# Point mutations in a nanobody against a tautomerase-like protein

The target is a 4-oxalocrotonate tautomerase-like domain-containing protein from Actinomycetes.

Target sequence: MPHLILYAHEPDLATKEAALIAALTDAIVEVYGEWARADAVVQLVGLAPGRWGIGGAPAKNPAPRVTFGIRDGVFARPDGPEILAALARNVTDAIASVLGEKHRAGTTIEFVGAPDGRTAVAGALVSP

Starting nanobody: EVQLVESGGGVVQPGGSLRLSCAASGFTVSSYIMSWVRQAPGKGPEWVSSILARSGVTLYADSVKGRFTISRDNSKNTLYLQMNSLRPEDTALYYCAKETGEYLTPKYSSQGTLVTVSS

Structure prediction before any mutation:
């Protein structure tokens, strides 16, 4: 299942959590389809001021960072690069619309693939 | 039960046009990534085009960009492939596919529809 973890400066997340979760879930569903809504996972991690380092120092205004987990087989699809590009646009648009356009330029997304046989649910390995 | 039934293939001269249809039942086409795949005689499957689920963003193989258009009609639960400026190398059996599950694994139609482009 698609799952993403968004890391952001805590003051930027305050009061916007529900809207952001909804918008990020929509970003996934717009690509994958409505069937994905019930199982898509969005986690928000807010870092307190002083806990986000860039270049060896605490950053004053760090932009959000996303780790986006998907099945490894999605990368191997012939249209895989275009699917990833669509996800990247949708997630960045969601962040900018909810947290503010100033965050768009610095938003970073890393797509991480889980190989077949390396995901477990309820104690059982998931097969394709 | 999920079913995909293609139609619209035929014999056409180079430069001609055809519109393929893929009628779906057992699921809603806009709820999944849908694709067209073709298989020329003696060759493996070749991806042609995809349409993303709700966004409806369309994607094309380089070999068909500017000539083919994928679309869907949600009221008829049908996927389409408009093929213009057809070339002999477009000759193939065309299948539609539903991309499903967390692995986006294709489920193909069973029969396909034959397109033959010849002078």
């Amino acid at each position: 299942m698609p799952h993403l973890i968004l890391y952001a400066h805590e003051p930027d997340l305050a009061t916007k959590e529900a809207a952001l979760i909804a918008a990020l879930t929509d970003a996934i569903v717009e690509v994958y389809g409505e069937w994905a809504r019930a199982d898509a996972v969005v986690q928000l991690v807010g870092l307190a001021p002083g806990r986000w380092g860039i270049g060896g120092a605490p950053a004053k205004n760090p932009a959000p960072r996303v780790t986006f987990g998907i099945r490894d087989g999605v990368f191997a699809r012939p249209d895989g690069p275009e699917i990833l590009a669509a996800l990247a646009r949708n997630v960045t648009d969601a962040i900018a619309s909810v947290l503010g356009e100033k965050h768009r330029a610095g938003t970073t997304i890393e797509f991480v693939g889980a190989p077949d046989g390396r995901t477990a649910v309820a104690g059982a390995l998931v097969s394709p | 039960e999920v079913q995909l039934v293609e139609s619209g293939g035929g014999v056409v001269q180079p430069g001609g046009s055809l519109r393929l249809s893929c009628a779906a039942s057992g699921f809603t086409v806009s709820s999944y990534i849908m694709s067209w795949v073709r298989q020329a005689p003696g060759k493996g499957p070749e991806w042609v085009s995809s349409i993303l689920a709700r966004s409806g963003v369309t994607l094309y193989a380089d070999s068909v960009k500017g000539r083919f258009t994928i679309s869907r009609d949600n009221s008829k639960n049908t996927l389409y492939l408009q093929m213009n400026s057809l070339r002999p190398e477009d000759t193939a059996l065309y299948y539609c596919a539903k991309e499903t599950g967390e692995y986006l694994t294709p489920k193909y139609s069973s029969q396909g529809t034959l397109v033959t482009v010849s002078s």

All structures and outcomes here are computed predictions, plausible but not checked by experiment.

1. The first variant changed binder Leu52 to Ile and Gly101 to Ser (numbered sequentially, not by an antibody scheme), and it ranked far lower than the starting design, which stayed the parent. Leu52 had rested against target Val31, while Gly101 only grazed target Trp35. The variant could not be placed reliably on the target, so there were no new contacts to interpret, and neither mutation could be blamed alone.

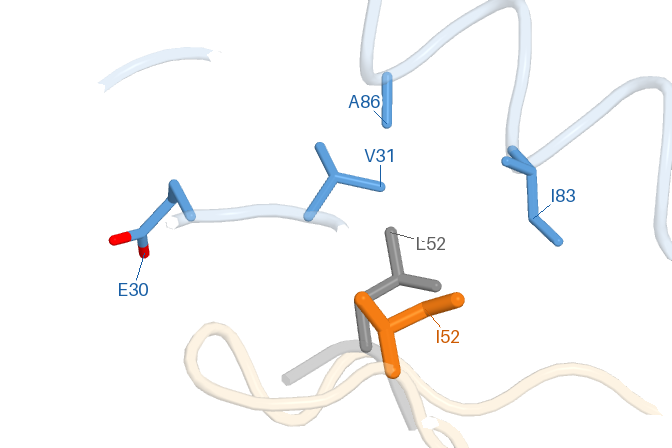
Leu52 to Ile near target Glu30, Val31, Ile83 and Ala86, with the old side chain in gray, the new one in orange and target residues in blue. Only one of the repeated predictions is pictured each time, with dashes for its possible hydrogen bonds; the text goes by what most predictions agree on, which may be fewer bonds.

2. Binder Leu59 to Ile was predicted to bind far better, and this variant became the parent. Both side chains lay against target Asp79 and Glu82, so the contacts did not explain the gain. Isoleucine branches closer to the backbone and may simply have fitted that surface more snugly.

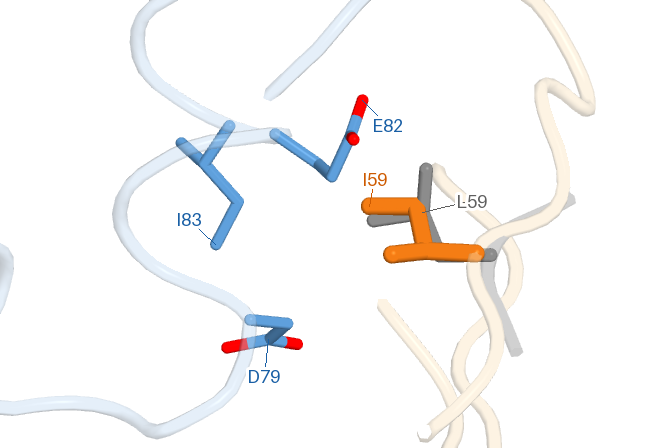
Leu59 to Ile beside target Asp79, Glu82 and Ile83.

3. Changing binder Gly101 to Lys was predicted to diminish binding, and the parent was kept. Lysine leaned on target Trp35, which glycine had hardly reached, but contacts shifted elsewhere. Among other changes, binder Ile33 traded target Val31 for Ile83, and binder Leu104 lost target Tyr32. Making room for a long side chain may have nudged the nanobody out of its earlier fit.

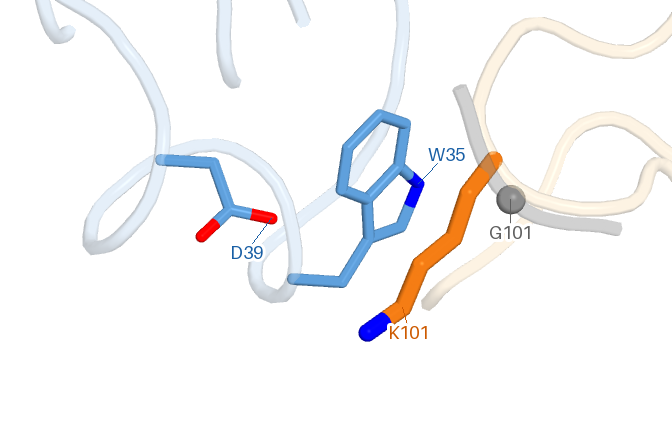
Gly101 to Lys with target Trp35 and Asp39.

4. With binder Glu99 to Trp, the design underperformed the parent by a wide margin in silico and was dropped. Glutamate had formed a salt bridge with target Arg77. Tryptophan touched target Tyr32, Val74 and Arg77 but could not pair with the charge, and binder Ile33 and Leu52 both came away from target Val31. The missing salt bridge and the added bulk probably both mattered.

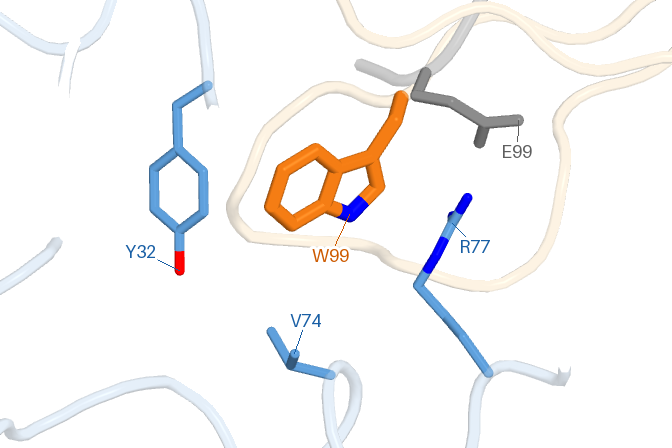
Glu99 to Trp among target Tyr32, Val74 and Arg77.

5. Binder Ser35 to Thr together with Ile59 to Leu ranked far lower, and neither was kept. Position 35 made only marginal contact with either side chain. Leu59 still met target Glu82 but lacked isoleucine's contact with target Asp79. Since variant 2 had isolated the preference for isoleucine, the reversal probably explained much of the loss, leaving the effect of Thr35 unknown.

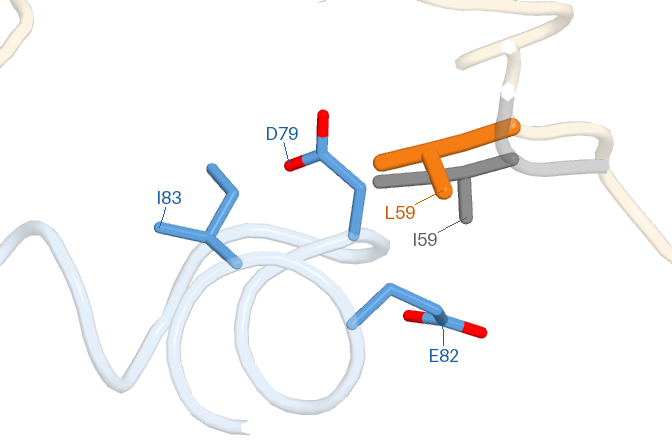
Ile59 to Leu beside target Asp79, Glu82 and Ile83.

6. Binder Ser31 to Asn together with Arg54 to Tyr was predicted to boost binding, and both passed into the new parent. Where serine had only skimmed the surface, Asn31 lay against target Glu34 and made a backbone-to-backbone hydrogen bond with it. Arg54 had formed salt bridges with target Glu30 and Glu34, but sat close to the positive charge of target Arg37. Tyr54 kept the backbone bond to Glu30 and the packing against target Val29 and Glu30, and it both covered and hydrogen-bonded to Glu34. Binder Leu52 meanwhile lost its packing against target Val31. A neutral ring may suit this helix and its mixed surrounding charges, although the gain could not be assigned to either mutation alone.

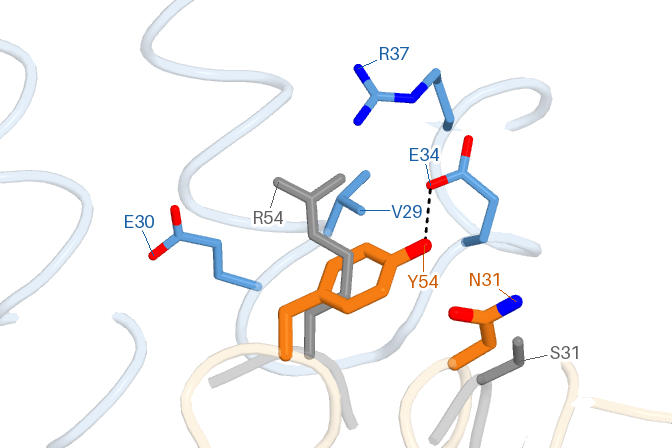
Arg54 to Tyr and Ser31 to Asn with target Val29, Glu30, Glu34 and Arg37.

7. Binder Tyr54 to Glu was predicted to bind worse, so tyrosine stayed. The backbone hydrogen bond to target Glu30 survived, but the packing against target Val29 and Glu34 went, as did the hydrogen bond to Glu34. The new carboxylate also sat near that of Glu34, which probably added repulsion.

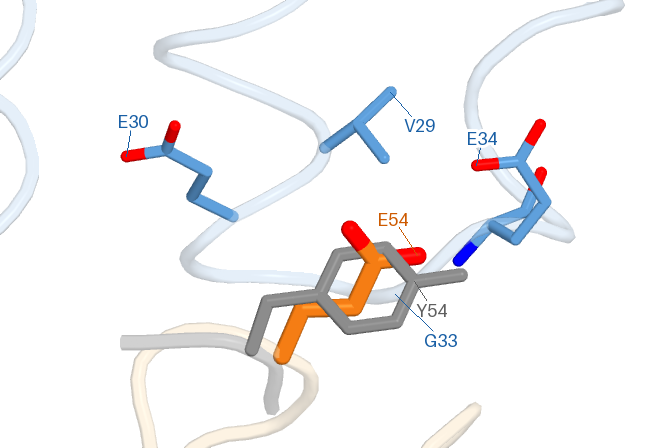
Tyr54 to Glu alongside target Val29, Glu30, Gly33 and Glu34.

8. Pairing binder Ser50 to Arg with Glu99 to Met was predicted to be severely damaging, and the parent stood. Ser50 had hydrogen-bonded to target Asp79, and Glu99 had paired with target Arg77. No dependable bound structure emerged for the variant. Methionine cannot form that salt bridge, and arginine may have been too large for the serine's place, but the two effects could not be separated.

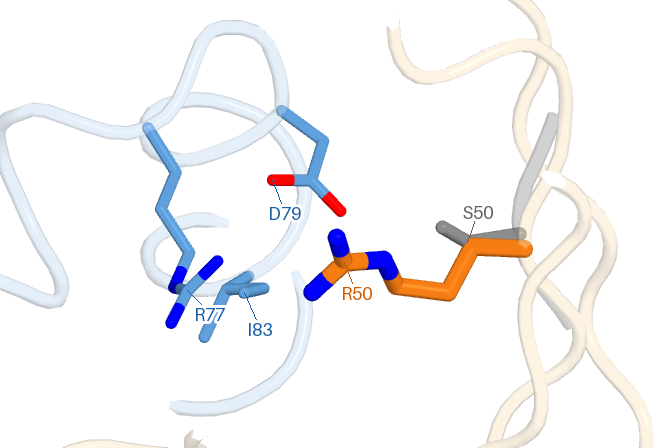
Ser50 to Arg near target Arg77, Asp79 and Ile83.

9. The variant carrying binder Tyr54 to Asn ranked lower and was set aside. Asparagine preserved the hydrogen bonds to target Glu30 and Glu34 and still touched Val29 and Glu30, but it no longer packed against Glu34. This suggested that the tyrosine ring's surface contributed something beyond hydrogen bonding.

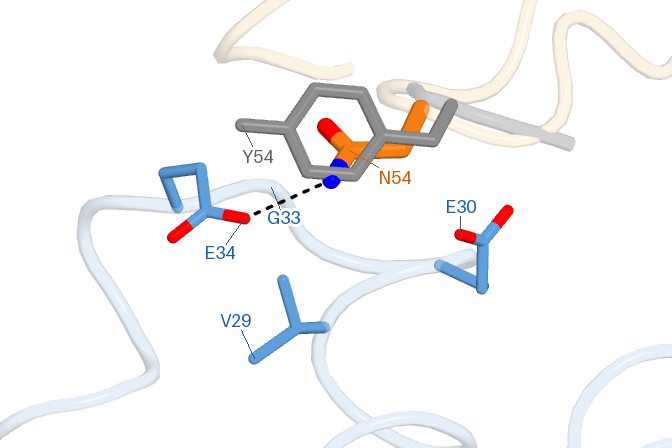
Tyr54 to Asn alongside target Val29, Glu30, Gly33 and Glu34.

10. Binder Gly101 to Trp was predicted to bind far worse and was not retained. In place of glycine's faint touch on target Trp35, the indole reached target Met1, Pro2, Tyr32 and Trp35. Binder Asn31 gained a backbone hydrogen bond to Trp35, while binder Ser55 lost its packing against target Glu30. These contacts did not account for so large a drop. As with lysine, a big side chain may have strained a loop that relied on glycine's small size or flexibility.

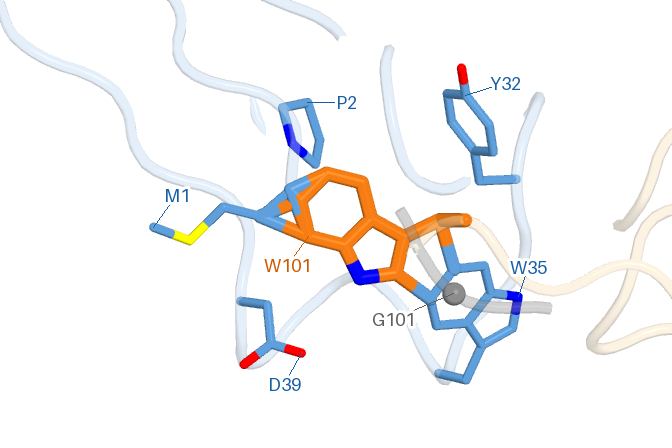
Gly101 to Trp with target Met1, Pro2, Tyr32, Trp35 and Asp39.

11. Mutating binder Leu104 to Glu gave a variant that underperformed in silico, leaving the parent unchanged. Leucine had nestled against target Val74 and Arg77, with a backbone hydrogen bond to the latter. Glutamate made no lasting contact, even with that arginine. Nearby, binder Glu102 picked up other contacts but lost its salt bridge to target Arg71, and binder Tyr103 left target Pro128. The leucine appeared to anchor this stretch of CDR3, the third binding loop.

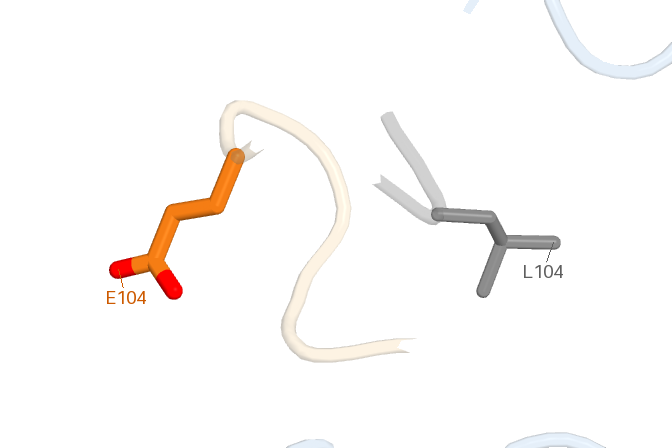
Leu104 to Glu, with the old binder overlaid on the new pose and no target residue near enough to draw.

12. Binder Leu104 to Gln was predicted to diminish binding, and leucine was retained. Glutamine also failed to hold target Val74 and Arg77, and target Arg71 lost both its salt bridge with binder Glu102 and its hydrogen bond with binder Tyr103. Because a neutral polar residue behaved much like the charged one, the likely problem in both was the loss of hydrophobic packing.

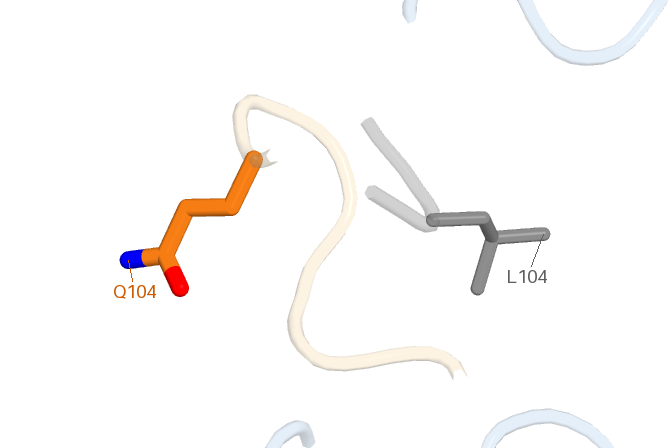
Leu104 to Gln, with the old binder superimposed on the new pose and no target residue within drawing range.

13. With binder Leu52 to Phe, the design ranked far lower and was discarded. In the parent, leucine only brushed target Val31, Ile83 and Ala86, which might have looked like room to fill. Yet phenylalanine gave no trustworthy binding pose. The site may depend on leucine's particular shape, which would also fit the isoleucine result in variant 1, though that variant carried a second mutation.

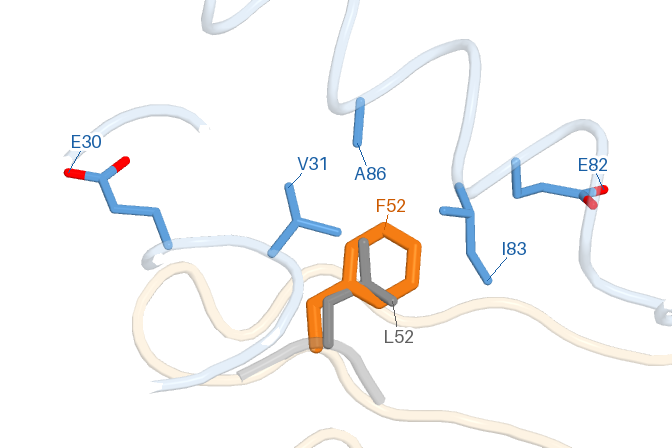
Leu52 to Phe near target Glu30, Val31, Glu82, Ile83 and Ala86.

14. Binder Ala53 to Val was predicted to be highly damaging, so alanine remained. Its backbone had hydrogen-bonded to the backbone of target Val31, whereas the valine variant had no well-defined placement. Such a bond brings the chains close together, and a branched side chain plausibly obstructed that approach.

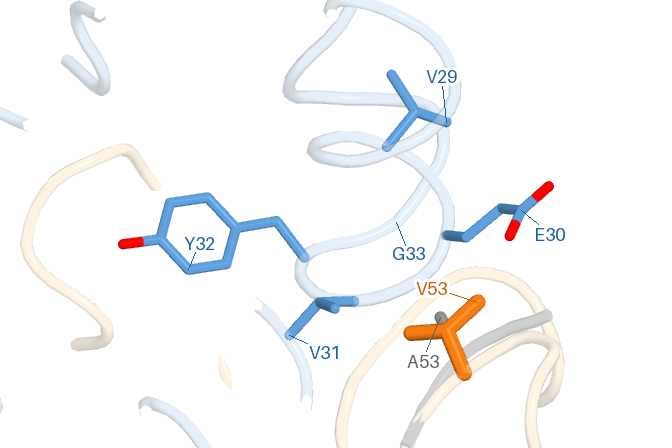
Ala53 to Val beside target Val29, Glu30, Val31, Tyr32 and Gly33.

15. Changing binder Thr100 to Glu was predicted to be advantageous, and the mutation was kept. Threonine had scarcely reached target Trp35, while glutamate lay against it. No salt bridge appeared, so the benefit probably came from the longer side chain reaching the indole ring.

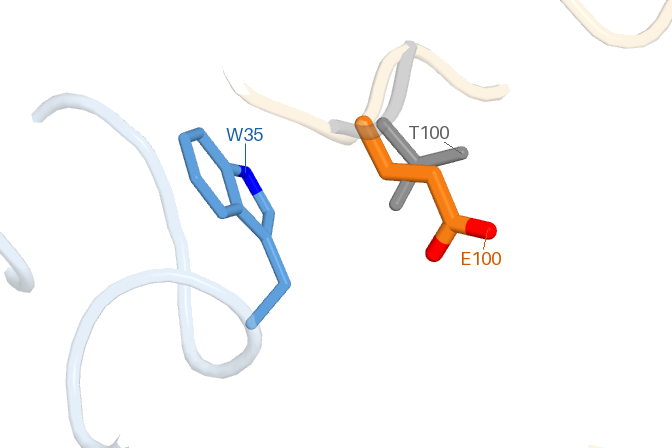
Thr100 to Glu next to target Trp35.

The best design overall was variant 15, which combined Ser31 to Asn, Arg54 to Tyr, Leu59 to Ile and Thr100 to Glu. It ranked far higher than the start, and its interface was predicted with confidence.

Final nanobody: EVQLVESGGGVVQPGGSLRLSCAASGFTVSNYIMSWVRQAPGKGPEWVSSILAYSGVTIYADSVKGRFTISRDNSKNTLYLQMNSLRPEDTALYYCAKEEGEYLTPKYSSQGTLVTVSS

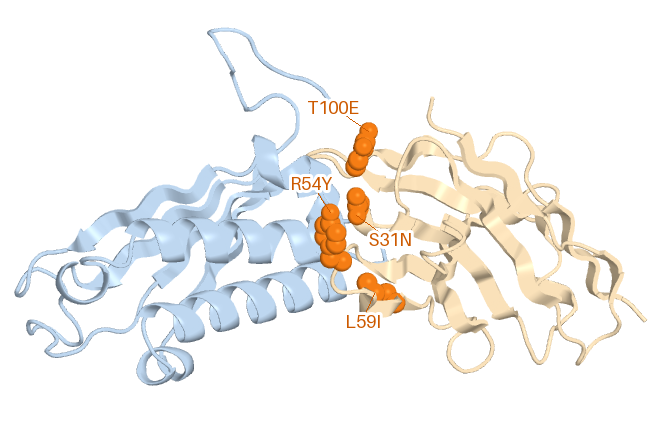
The whole final complex, with the target in pale blue, the binder in pale orange and the side chains that differ from the start as orange spheres.

Along the target's Val29 to Trp35 stretch, the predictions favored a close approach with backbone hydrogen bonds from binder Asn31, Ala53, Tyr54 and Ser55. They preferred a small residue at 53, leucine at 52, and tyrosine over glutamate or asparagine at 54. Near target Trp35, they favored the reach of glutamate at binder position 100 and glycine at 101.

On the target's Val74 to Glu82 stretch, the favored binder had a small hydrogen-bonding serine at 50, isoleucine at 59, an acid at 99 to pair with target Arg77, and a hydrophobic leucine at 104. Binder Trp47 against target Pro78 and Asp79, and binder Glu102 and Tyr103 around target Arg71, also contributed contacts but were never varied.

The predictions argued against extra bulk at binder positions 52, 53 and 101, losing the charge at 99, and polar residues at 104. Touching more of the target was not enough in itself, since tryptophan did so at both 99 and 101 and ranked far lower each time.